User: A tryptophan sits in a helix at the site of interest on this target, a PIN domain-containing protein. The binder is a 68-residue minibinder.

Target: MRLLLDTHIALWWLGDSPELADEIKDLIDTEPAVYLSAATPWEITVKQSVGKLAGPDDLAERVRDCQLTSLAITAGHGVKAGRLPPLHRDPFDRVLVAQAQTEGLTIVTRDKWIPQYDVPVMHA

Starting binder: SKEEEKKFKEEFSKLRDSMIDKSRNHPEEFNAKYYEKQIRRLQFKFADSEAAKIALKELKAELEEVAQ

How does the mutant with K to M at position 37 stack up against the start?

Advisor: Behind it, by prediction. Every structure and binding effect here comes from a computer model's assessment of the interface, not from measurement. Position 37 lies in the binder's second helix, but neither design docks reliably, so contacts cannot explain the drop. The start remains the reference, meaning the best design so far.

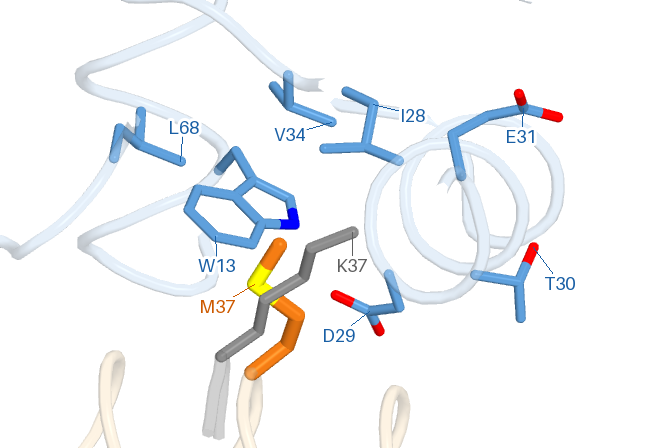
K to M at position 37, old side chain gray and new orange, with target residues including W13, D29 and L68 in blue. The close-ups each come from a single predicted structure, whose polar contacts are dashed; only those that persist from model to model count as bonds in the text.

User: Do K to E at 37, R to V at 40, R to Y at 41 and K to R at 60 make a weaker binder?

Advisor: Yes, weaker in the model. The second helix loses positive charge, while the third keeps it. The placement stays uncertain, and no single change can be blamed.

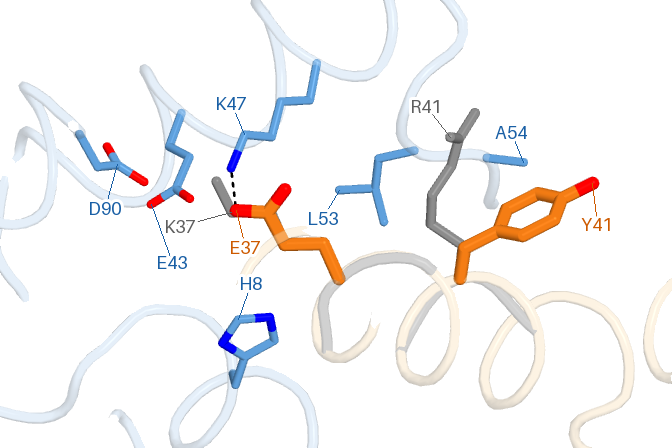
K to E at 37 and R to Y at 41 near target E43, K47 and L53, with the old binder laid onto the new pose.

User: What do R to F at 40, R to Y at 41, D to Q at 48 and K to Q at 60 do?

Advisor: They weaken predicted binding. Aromatic rings replace two helical arginines, and a loop and the third helix each lose a charge. There is no dependable pose to interpret.

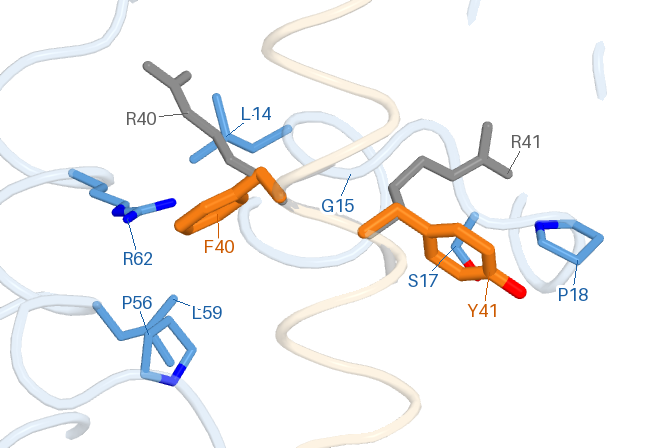
R to F at 40 and R to Y at 41 near target L14, L59 and R62, with the old binder laid onto the new pose.

User: Do K to M at 33, K to E at 37, R to N at 40 and D to S at 48 render the binder less effective?

Advisor: Yes, it is predicted to be less effective. The second helix again loses positive charge, which may matter, but the docking remains unresolved.

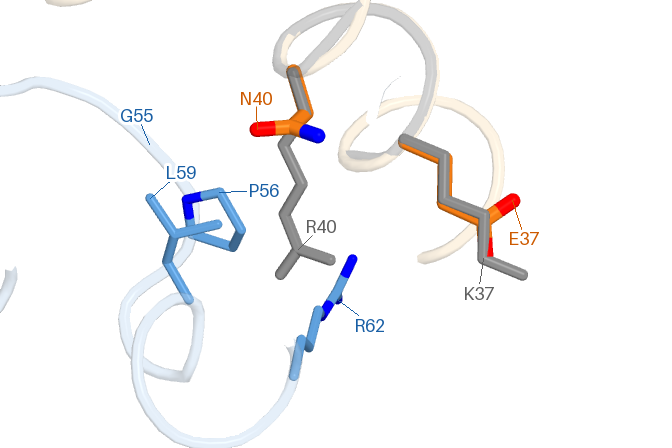
K to E at 37 and R to N at 40 near target P56, L59 and R62, with the old binder laid onto the new pose.

User: Is binding enhanced by K to R at position 45?

Advisor: Yes, predicted binding is greatly enhanced. The binder now settles into a defined pose, with R45 in its second helix lying against target G15 and D16 and forming a salt bridge to D16. Arginine's broad, flat charged group probably fits this loop better than lysine's amine. This mutant becomes the reference.

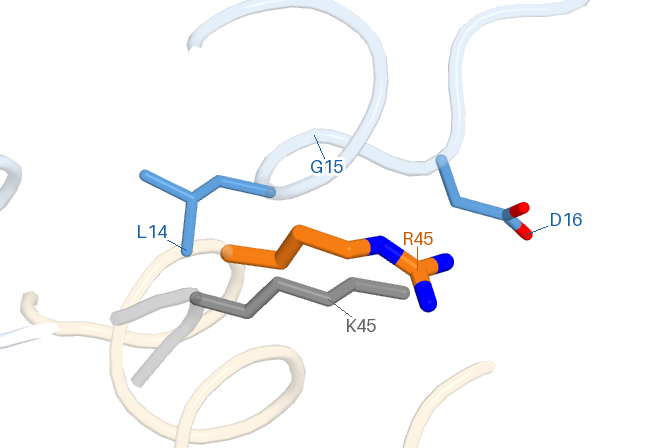
K to R at position 45, beside target L14, G15 and D16.

User: How would you describe the impact of F to K at position 44?

Advisor: Strongly negative, the model suggests. Binder F44, in the second helix, rests against target L14, G15, L59 and R62. Lysine loses the defined pose, plausibly because it brings positive charge to a greasy patch beside an arginine.

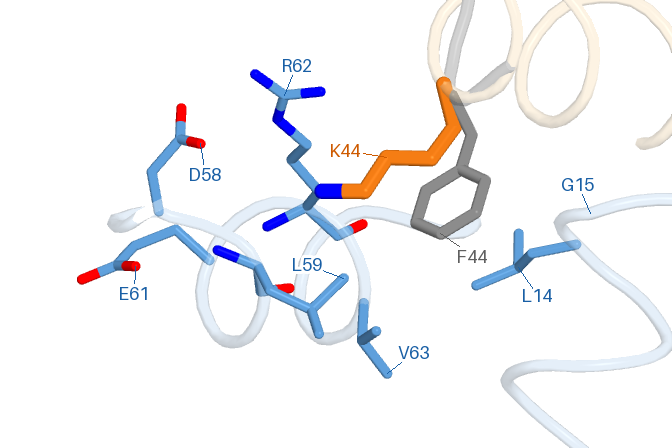
F to K at position 44, laid onto the earlier pose near target L14, L59 and R62.

User: How does F to S at position 44 compare with the reference?

Advisor: Far behind in predicted binding. Small, neutral serine also leaves the docking uncertain, which suggests that losing the ring's hydrophobic contact is damaging even without added charge.

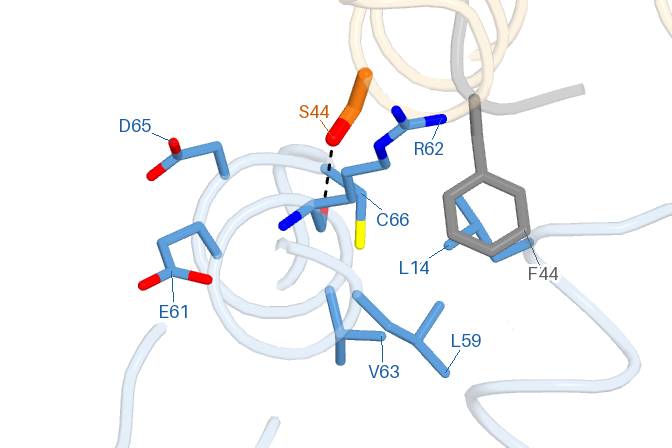
F to S at position 44, near target L14, L59 and R62.

User: Does R to F at position 41 make a weaker binder?

Advisor: Yes, much weaker, as computed. From the second helix, binder R41 forms salt bridges with target D16 and D29, touches W13 and L14, and hydrogen-bonds to the W13 backbone. Phenylalanine cannot supply those polar links, which may be why no reliable pose emerges.

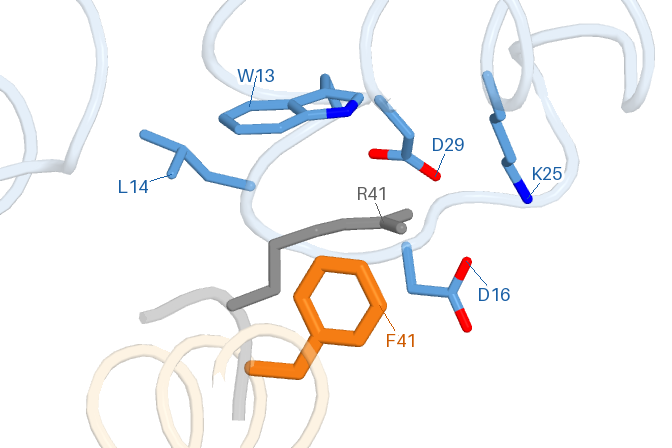
R to F at position 41, near target W13, D16 and D29.

User: What do N to L at 31, Y to H at 34, E to N at 36 and R to H at 45 do?

Advisor: They sharply weaken modelled binding. In the reference, binder N31 and E36 graze target T30 and Q67 respectively, binder Y34 leans on target D29, and binder R45 pairs with target D16. The mutant has no settled placement. A shorter, mostly neutral histidine at 45 is one suspect, but its effect is not isolated.

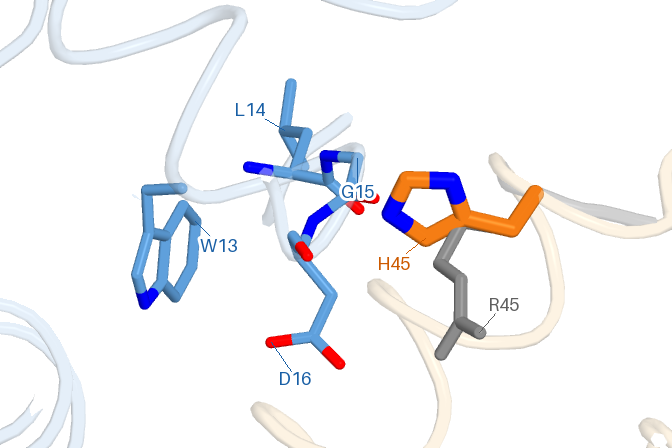
R to H at position 45, laid onto the earlier pose near target G15 and D16.

User: Does E to P at position 36 render the binder less effective?

Advisor: No, more effective, by prediction. Glutamate only brushes target Q67, whereas proline sits against it, and binder K33 gains contact with target P32. Proline often disrupts helices, but may be tolerated this near the start of the second helix. This is the new reference.

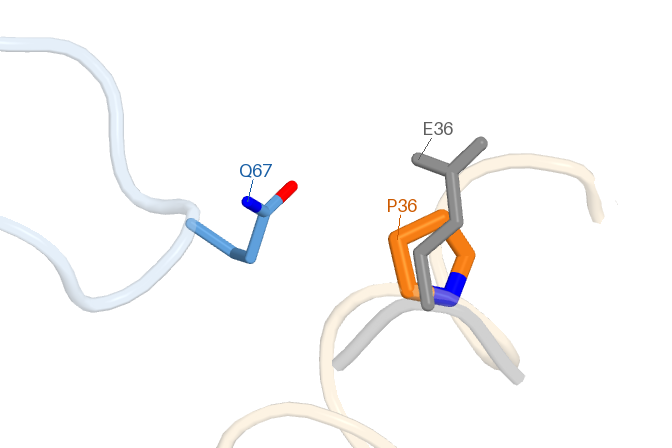
E to P at position 36, beside target Q67.

User: Is binding enhanced by A to E at position 47?

Advisor: No, computed binding is essentially unaltered. This loop alanine scarcely reaches target R62, while glutamate lies against it and forms a salt bridge. The cost of pulling both charges from water may cancel the gain. The change is not kept.

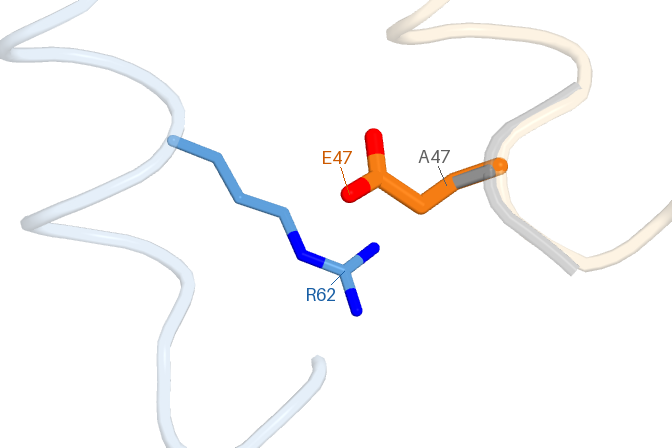
A to E at position 47, beside target R62.

User: What is the impact of E to K at 29, K to I at 33, L to K at 42 and K to A at 57?

Advisor: Very negative, going by the prediction. The pose becomes unreliable, although among these binder residues only K33 has a steady contact in the reference, with target P32. Replacing a helical leucine with lysine might disturb the binder's own fold, but the contacts do not settle it.

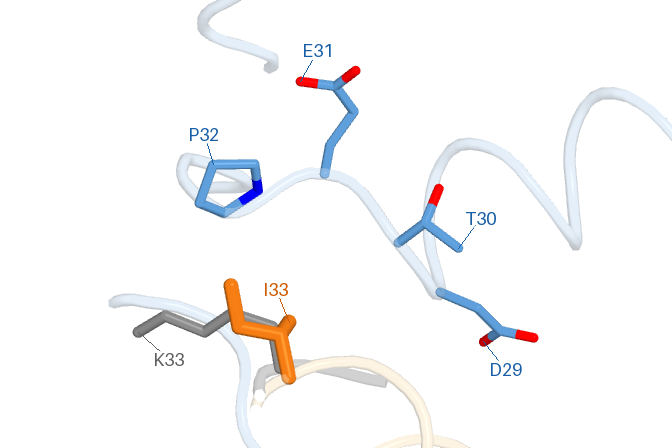
K to I at position 33, near target T30, E31 and P32.

User: How does K to I at position 33 stack up alone?

Advisor: Ahead of the reference in the model. Early in the second helix, isoleucine keeps the contact with target P32 and adds T30, probably offering that loop a better nonpolar surface. Binder D48 also gains a salt bridge to target R62. The previous loss therefore seems to involve the accompanying changes. This mutant becomes the reference.

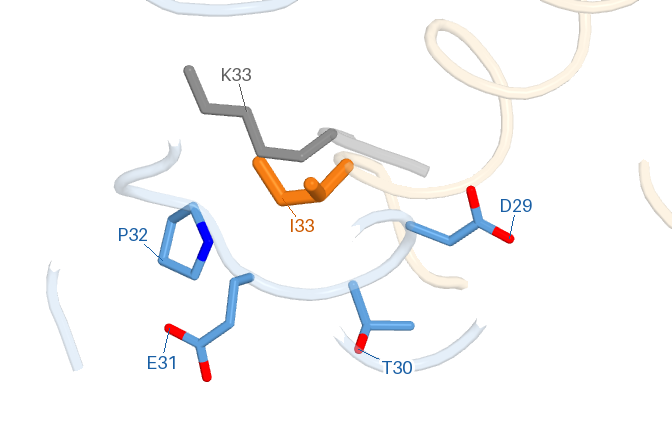
K to I at position 33, beside target D29, T30 and P32.

User: Does R to M at position 41 make a weaker binder?

Advisor: Yes, it is expected to be far weaker. Methionine still touches target W13 and L14, but loses the backbone hydrogen bond and the bridges to D16 and D29. Binder R40 also loses contacts with target R62 and D65. Together with the phenylalanine result, this suggests that hydrophobic contact alone is insufficient at 41.

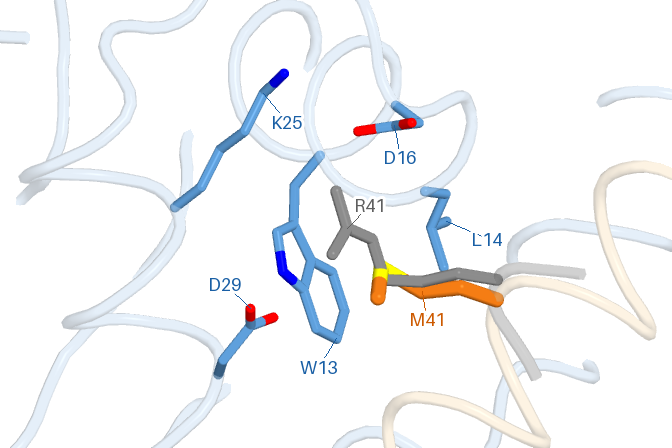
R to M at position 41, near target W13, L14, D16 and D29.

User: What do P to N at 36, Q to R at 38, R to A at 40 and A to W at 47 do?

Advisor: They strengthen predicted binding. Binder W47 lies against target R62, plausibly pairing its aromatic face with the positive charge. The rest mostly shed contacts: position 36 leaves target Q67, 38 loses its hydrogen bond to target D29, and 40 gives up backbone hydrogen bonds to target R62 and D65, touching only Q67. No change earns the credit alone, and all four enter the reference.

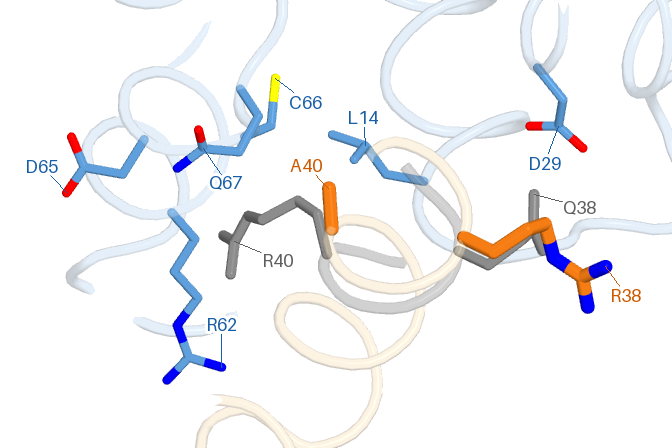
R to A at 40 and Q to R at 38, near target D29, R62, D65 and Q67.

User: Does A to V at position 40 render the binder less effective?

Advisor: Yes, far less effective, as modelled. Valine keeps contact with target Q67 and adds W13, but binder R41 loses its hydrogen bond to the W13 backbone. Since the larger arginine is tolerated at 40, the trouble may be valine's branching close to the helix backbone.

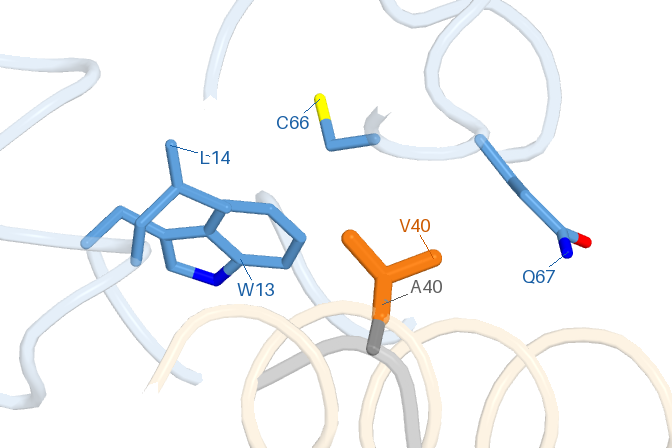
A to V at position 40, near target W13 and Q67.

User: Which design ranks best overall, and what does this target want?

Advisor: The best carries I33, N36, R38, A40, R45 and W47, and is predicted to bind far better than the start: SKEEEKKFKEEFSKLRDSMIDKSRNHPEEFNAIYYNKRIARLQFRFWDSEAAKIALKELKAELEEVAQ

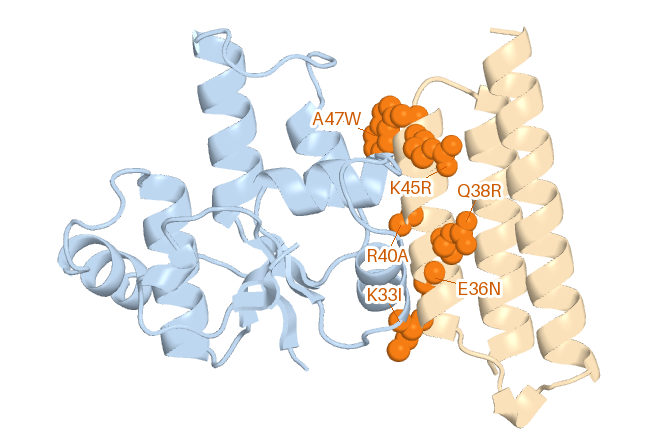
The whole final complex, target pale blue and binder pale orange, with side chains that differ from the start as orange spheres.

The predictions favor an interface carried by the binder's second helix: arginine at 41 for target D16, D29 and the W13 backbone, phenylalanine at 44 for the patch around target L14 and L59, and arginine at 45 against target G15 and D16. Isoleucine at 33 suits the loop around target P32.

Less firmly, they support binder K37 against target W13, D29 and L68, binder Y34 against target D29, and binder W47 and D48 beside target R62. They disfavor hydrophobic replacements at 41, polar or charged ones at 44, lysine at 45, and valine in place of alanine at 40.